Review of a minibinder against a Bacteroidota winged helix protein

The binder covers a mostly helical surface of a winged helix DNA-binding domain-containing protein from Bacteroidota, where aliphatic and aromatic side chains lie among polar and charged ones. All structures and binding effects described here, however plausible, are computed rather than measured.

Target sequence: MFKELNPLLHSELRLAIMSILVSVEEAEFSYLKQQTGATAGNLSVQIDKLNKAEYVEVIKTFKGKMPCTICKITPKGLEAFEEYVDALKSYITLPRV

Starting binder, 77 residues: DNRYSPATFQFINAMVLLYYKRELRKKYSDVKMRLIYATEEEIFFKVKIDGRRFLLTVVFLDPDDPGAPAGTLREIQ

Predicted structure:
Amino acid sequence: MFKELNPLLHSELRLAIMSILVSVEEAEFSYLKQQTGATAGNLSVQIDKLNKAEYVEVIKTFKGKMPCTICKITPKGLEAFEEYVDALKSYITLPRV
Amino acid sequence: DNRYSPATFQFINAMVLLYYKRELRKKYSDVKMRLIYATEEEIFFKVKIDGRRFLLTVVFLDPDDPGAPAGTLREIQ
Repeated sequence: MFKELNPLLHSELRLAIMSILVSVEEAEFSYLKQQTGATAGNLSVQIDKLNKAEYVEVIKTFKGKMPCTICKITPKGLEAFEEYVDALKSYITLPRV
Repeated sequence: DNRYSPATFQFINAMVLLYYKRELRKKYSDVKMRLIYATEEEIFFKVKIDGRRFLLTVVFLDPDDPGAPAGTLREIQ
């Protein structure tokens, strides 16, 4: 039985953003840009989509006088990521020992 | 040599984190994990269990190998 894959997460860049945020708890926009290799414009658009879905919290703050955008995974985002991983398991069968 | 796309690499790291976090939570009630560093061969997680700090080192073997990956948990300062 194949489960539907969340189309918001079934995107190379959005999946990468979520994966990073699951792994590190929170990250600056610059870190996400570095790790994904995305352009700043495309990255910003994808983060906004994830924020509107309430999967990612976006905090605009300052590091001294420098503007700084911090992204954090939300509990809803973590749950959606876990569901996405579980849905993928319906498409593959992993060996058990 | 790049074995994975950047997106796939990040996804695998997150999947491994969730796997070990779930396994540890079977035994301990307060488990926090964060990725420190990863290559295609090894992943290092900082782990906090009930206030105690550990380093979890995960070594990737052949993805089709039933015995991989292997993890070692060591307490640190």

The binder meets this surface with its first helix and first strand. Each candidate is built on and compared with the baseline, the best design so far.

The first candidate is p.Arg22Thr, replacing a first-helix arginine that sits near the like charge of target Lys89. In terms of predicted binding, it is neither a gain nor a loss, and the baseline stands. Thr22 makes no lasting contact, so relieving that repulsion seems to be worth little.

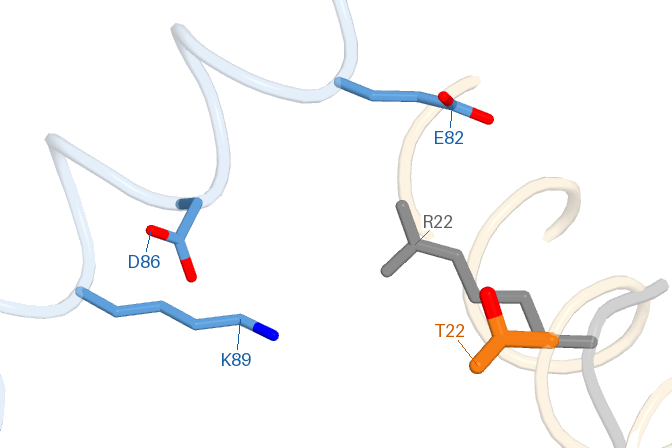
Binder p.Arg22Thr near target Glu82, Asp86 and Lys89, with the old side chain gray, the new one orange and target residues blue. In every panel, a dashed line is a polar contact in that particular model; the text follows the consensus of the predictions, so the two can differ.

The substitution p.Gln10His changes a first-helix residue that rests against target Ile20 and hydrogen-bonds to Gln35. The predicted outcome is an improvement, and His10 enters the baseline. It keeps both interactions and also packs against Gln35, while binder Leu18 picks up target Glu82. The ring probably offers more packing surface while still supplying a hydrogen-bonding nitrogen.

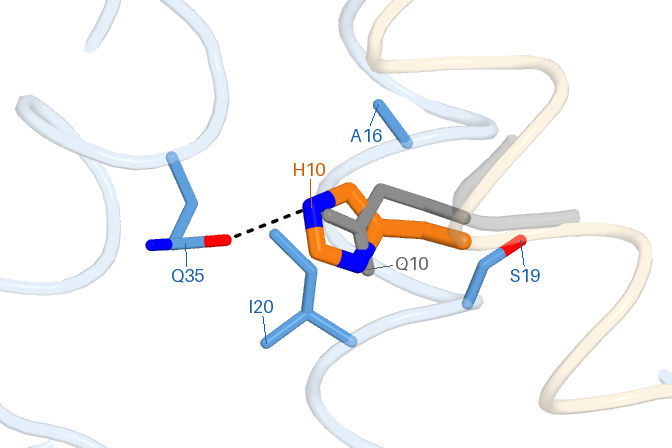
Binder p.Gln10His with target Ala16, Ser19, Ile20 and Gln35.

On the first strand, p.Leu35Met replaces a leucine that touches target Ser23 and Val24 and shares a backbone hydrogen bond with Ser23. Introduced into the baseline, it produces no net change in computed binding and is not kept. Met35 retains both Ser23 interactions, but it and binder Arg34 lose Val24. A backbone bond depends little on the side chain, which may explain the tolerance.

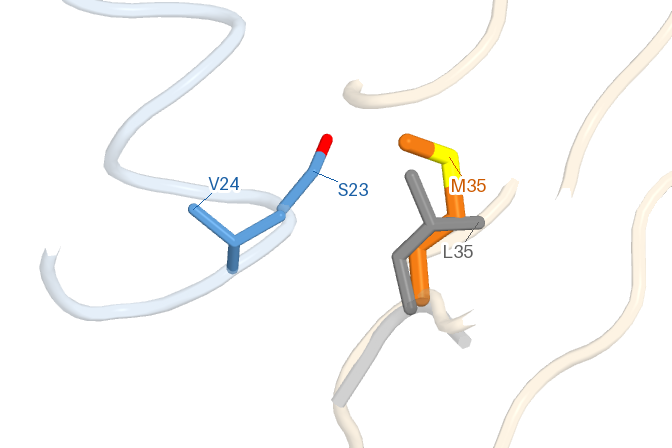
Binder p.Leu35Met beside target Ser23 and Val24.

Next comes p.Phe11Leu/p.Arg25Lys/p.Leu35Met/p.Gly67Phe. Phe11, on the first helix, lies against target Leu15, Phe81, Tyr84, Val85 and Leu88, and Leu35 against Ser23 and Val24; helical Arg25 and loop Gly67 have no stable contacts. Evaluated for binding, the combination is predicted to help, and all four substitutions are carried forward. Leu11 reaches only Leu15 and Phe81, Met35 holds Ser23, and the other two remain unengaged. A smaller hydrophobic residue may fit position 11 more comfortably, but the contacts do not explain the gain and no single substitution can be credited.

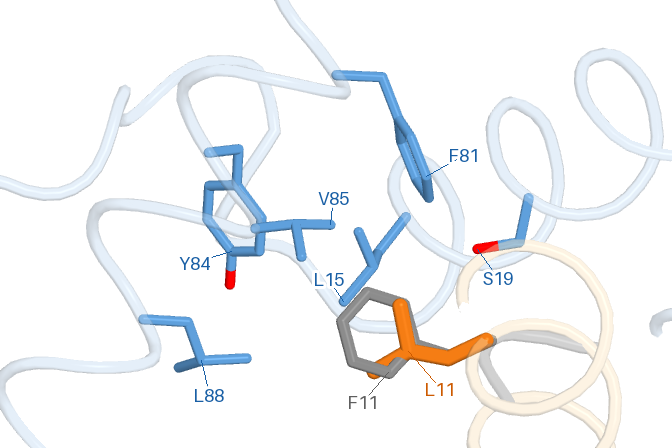
Binder p.Phe11Leu among target Leu15, Phe81, Tyr84, Val85 and Leu88.

In p.Leu11Arg/p.Leu17Asn/p.Arg22Asn/p.Met33Leu, the outgoing Leu11 contacts target Leu15 and Phe81, and Leu17, on the same helix, contacts Ser23. Arg22 forms a salt bridge with target Asp86 in this baseline, while Met33 on the first strand has no steady partner. Modelling suggests that the binder loses a great deal of affinity, and the baseline stays. No reliable placement on the target emerges, so new contacts cannot be read. Putting a charge into the hydrophobic patch is a plausible cause, though it is not tested alone.

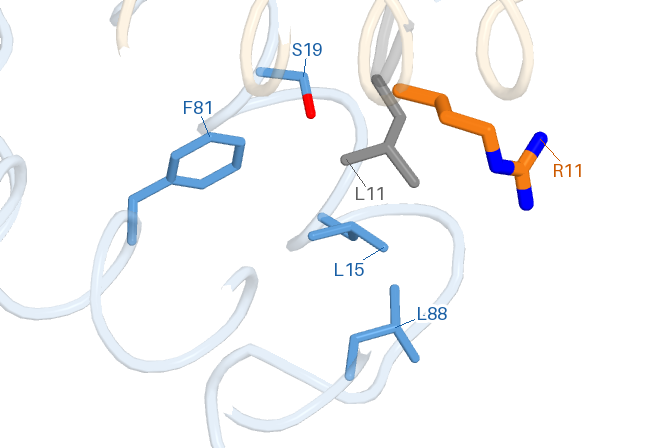
Binder p.Leu11Arg, laid onto the earlier design's pose, with target Leu15, Ser19, Phe81 and Leu88.

The candidate p.Leu18Asn alters a first-helix leucine nestled against target Val22, Phe81 and Glu82. For predicted binding it is a large step backward, and Leu18 stays. Asn18 keeps only Glu82. The shorter, polar amide apparently cannot replace leucine against the valine and the aromatic ring, and here the loss traces to one position.

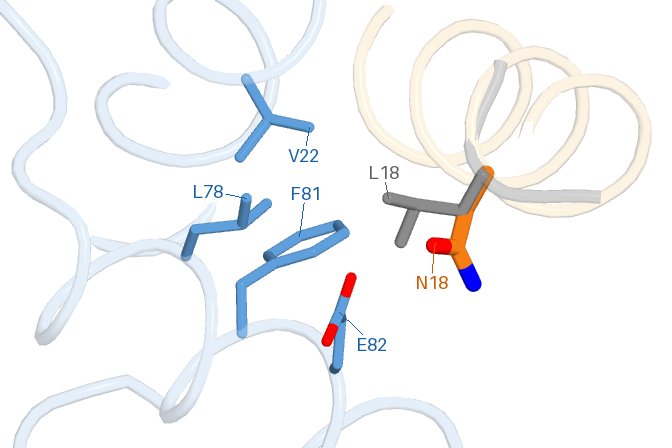
Binder p.Leu18Asn with target Val22, Leu78, Phe81 and Glu82.

A paired change, p.Phe44Leu/p.Pro69His, is made in the second and fourth strands, at positions with no persistent target contact. The computed outcome for binding is an improvement, and both join the baseline. Neither new residue engages the target, and binder Leu18 gives up Val22, now lying against target Phe81, Glu82 and Val85. The contacts offer no clear explanation; an effect through the binder's own fold is possible.

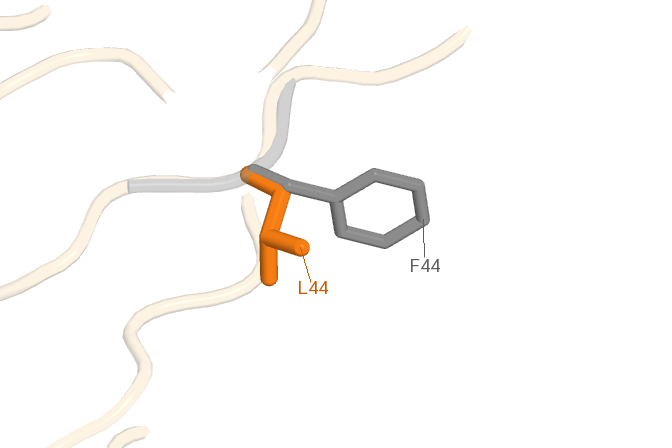
Binder p.Phe44Leu, with no target residue close enough to draw.

The candidate p.Ala7Thr/p.Asn13Phe/p.Arg22Lys/p.Arg34His spans the first helix and strand. Ala7 sits against target Glu12, Asn13 grazes Ser23, Arg22 pairs with Asp86, and Arg34 lies along Val24 and Glu25. Placed in the baseline, these substitutions produce a large predicted loss and are dropped. Thr7 adds target Ala16, Phe13 and His34 keep their predecessors' contacts, and Lys22 loses the salt bridge. That loss, or crowding by a branched threonine, could contribute, but the effects cannot be separated.

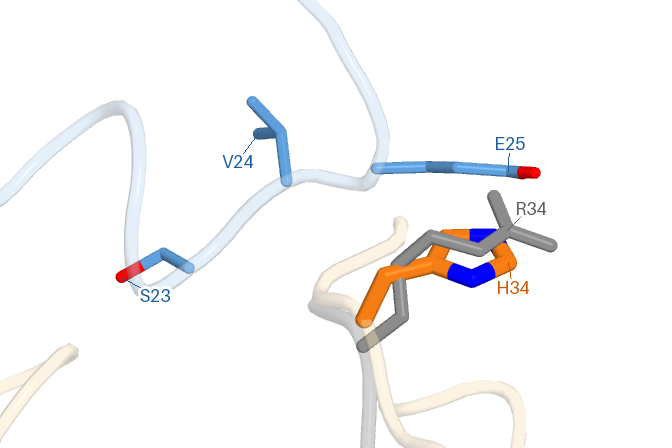
Binder p.Arg34His beside target Ser23, Val24 and Glu25.

With p.Leu11Asn/p.Leu18Lys/p.Lys21Glu/p.Arg34Gln, both leucines on target Phe81 are replaced, along with helical Lys21, which brushes Leu78, and Arg34, which touches Val24 and Glu25. On evaluation, the set is predicted to hurt binding badly and is not retained. The binder docks differently, with Asn11 on target Val45, Lys18 against the like-charged target Lys52, and Glu21 and Gln34 unengaged. Making both leucines polar probably removes much of what holds the helix at its site.

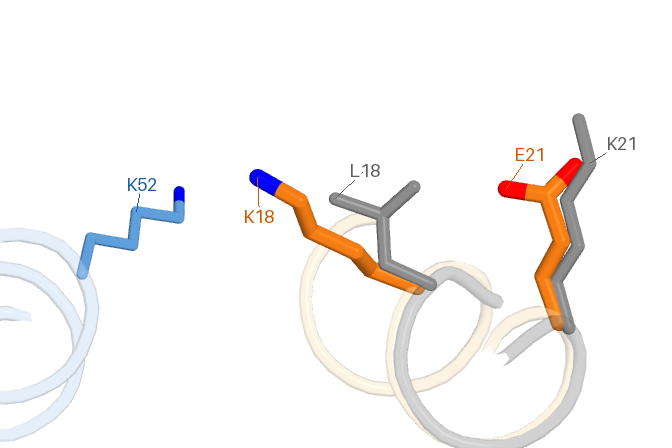
Binder p.Leu18Lys/p.Lys21Glu near target Lys52, with the old binder laid onto the new pose.

The reversion p.His10Gln removes the ring that packs against target Ile20 and Gln35 and hydrogen-bonds to the latter. Modelling suggests that the binder loses affinity, so His10 remains. Gln10 keeps Ile20 and the hydrogen bond but not the Gln35 packing, while binder Leu18 regains target Val22. Histidine is thus preferred in two backgrounds, likely for that extra packing.

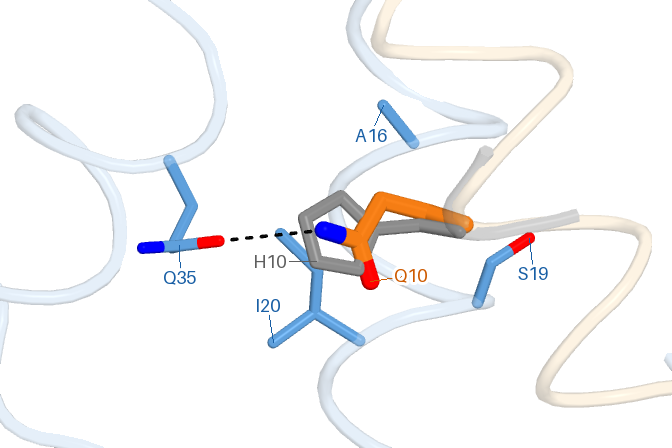
Binder p.His10Gln with target Ala16, Ser19, Ile20 and Gln35.

All of p.Leu11Arg/p.Asn13Gln/p.Ala14Tyr/p.Arg22Lys falls on the first helix. Ala14 fits against target Ser19, Val22 and Phe81, Leu11 meets Leu15 and Phe81, Asn13 skims Ser23, and Arg22 bridges to Asp86. In terms of expected binding, this is a major step backward, and the baseline is unchanged. The binder takes another pose, with Arg11 on target Val45 and near the positive Lys49, and the other new residues without stable contacts. Tyrosine may be too bulky for the alanine's space, and arginine again seems ill suited to the hydrophobic patch.

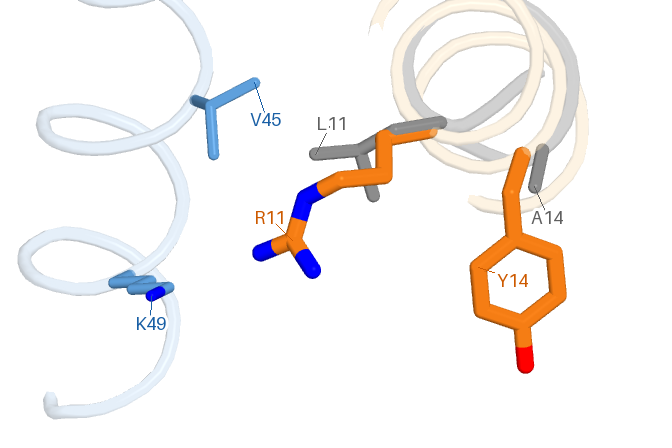
Binder p.Leu11Arg/p.Ala14Tyr with target Val45 and Lys49, the old binder laid onto the new pose.

A loop residue with no steady target contact is changed in p.Ala68Val. The predicted outcome is essentially no change, and Ala68 stays. Valine does not engage the target either, which probably explains the indifference.

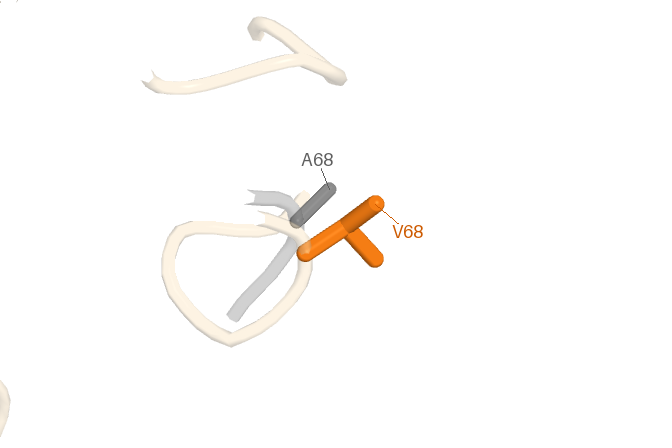
Binder p.Ala68Val, with no target residue near enough to show.

On the second strand, p.Glu42Leu replaces a glutamate that has no regular partner on the target. Added to the baseline, it produces no net change in modelled binding and is set aside. Leu42 finds no partner, and binder Arg34 loses target Val24, again suggesting that this contact is dispensable.

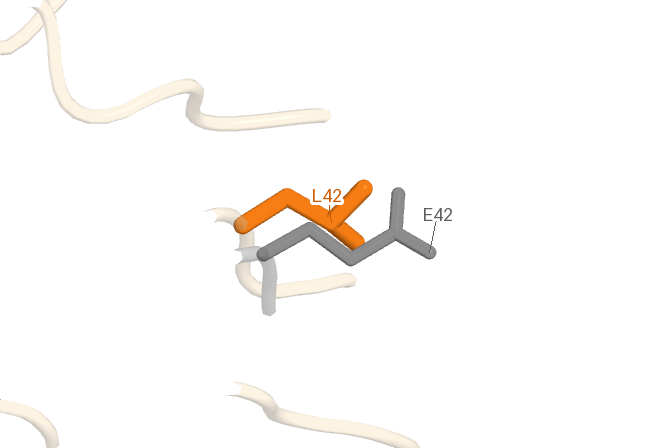
Binder p.Glu42Leu, with no target residue within drawing range.

The pair p.Thr8Ile/p.Asp50Glu affects the first helix and a loop, where neither original residue holds a target contact. Binding is evaluated, and the pair is predicted neither to help nor to hurt, leaving the baseline as it is. Both replacements also stay out of contact, the likely reason for the level result.

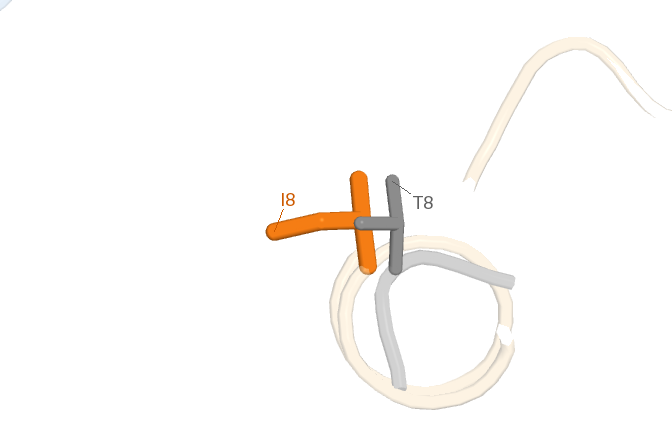
Binder p.Thr8Ile from the paired candidate, with no target residue close enough to draw.

Taken alone, p.Thr8Ile replaces the same uninvolved threonine. Modelling suggests that the binder retains about the same affinity, and Thr8 is kept. Ile8 still makes no lasting contact, so the preceding pair is unlikely to hide opposing effects.

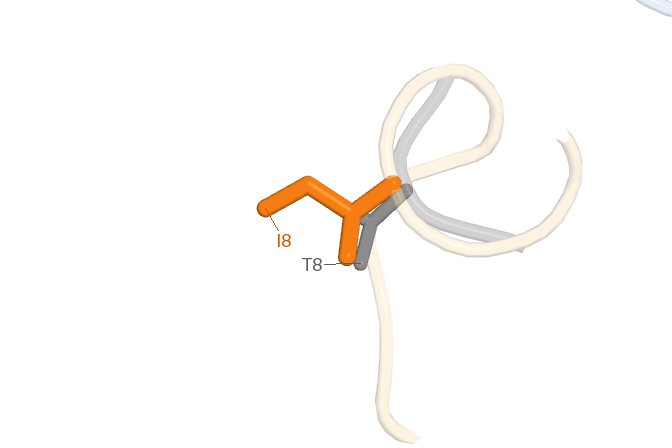
Binder p.Thr8Ile alone, with no target residue near enough to show.

In p.Ser5Phe/p.His10Asn/p.Leu11Gln/p.Lys21Leu, loop residue Ser5 starts out lightly touching target Glu12, and Lys21 lightly touching Leu78. His10 engages target Ile20 and Gln35, and Leu11 engages Leu15 and Phe81. In predicted binding, the candidate falls far behind the baseline and is not adopted. The pose shifts: Phe5 is unengaged, Asn10 grazes target Leu15, Gln11 hydrogen-bonds to Tyr84 and touches Leu88, and Leu21 meets Val22. Binder Phe9 gains target Ser19 and Ile20, and binder Met15 gains Ile92, but Ala14 loses Ser19 and Val22, and Met35 loses its packing against Ser23. The changes at positions 10 and 11 may let the helix slip, and the new contacts evidently do not compensate.

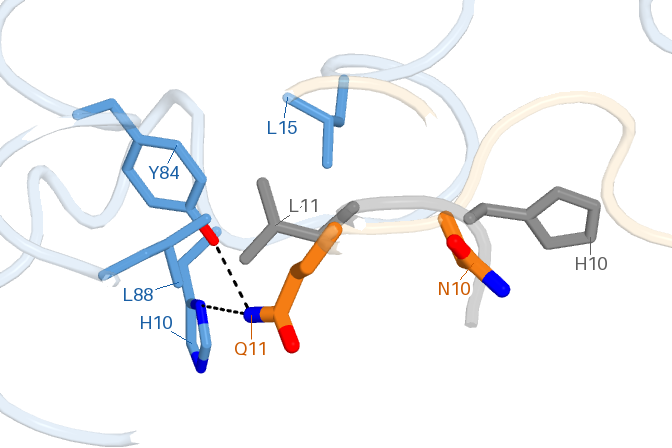
Binder p.His10Asn/p.Leu11Gln with the target's own His10, Leu15, Tyr84 and Leu88, the old binder laid onto the new pose.

The best design overall carries p.Gln10His/p.Phe11Leu/p.Arg25Lys/p.Leu35Met/p.Phe44Leu/p.Gly67Phe/p.Pro69His. It is predicted to bind far better than the start, with a confidently modelled interface.

Final sequence: DNRYSPATFHLINAMVLLYYKRELKKKYSDVKMRMIYATEEEILFKVKIDGRRFLLTVVFLDPDDPFAHAGTLREIQ

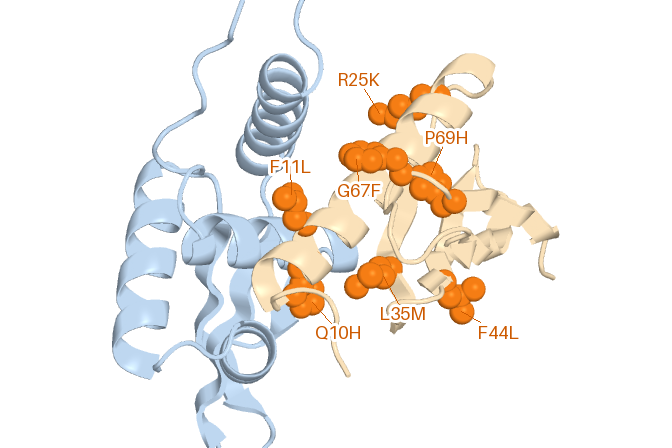
The final complex, with the target pale blue, the binder pale orange and side chains that differ from the start as orange spheres.

The predictions favor a binder helix that presents hydrophobic side chains around target Phe81: leucine at 11, alanine at 14 and leucine at 18, the last having the most direct evidence. At position 10 they prefer histidine, which both packs against and hydrogen-bonds to target Gln35. Binder Ala7, Met15 and Leu17 extend the contact to target Glu12, Val85 and Ser23 respectively, though none is tested alone. Binder Arg22 pairs with target Asp86, but the value of that bridge is not isolated. On the strand, Arg34 lies along target Val24 and Glu25, and either leucine or methionine at 35 preserves the backbone bond to Ser23.

The predictions argue against polar or charged residues at binder position 18 and, from combined substitutions only, at 11; bulk at 14 is also suspect. Substitutions outside the interface are mostly neutral, though Leu44 and His69 are favored as a pair.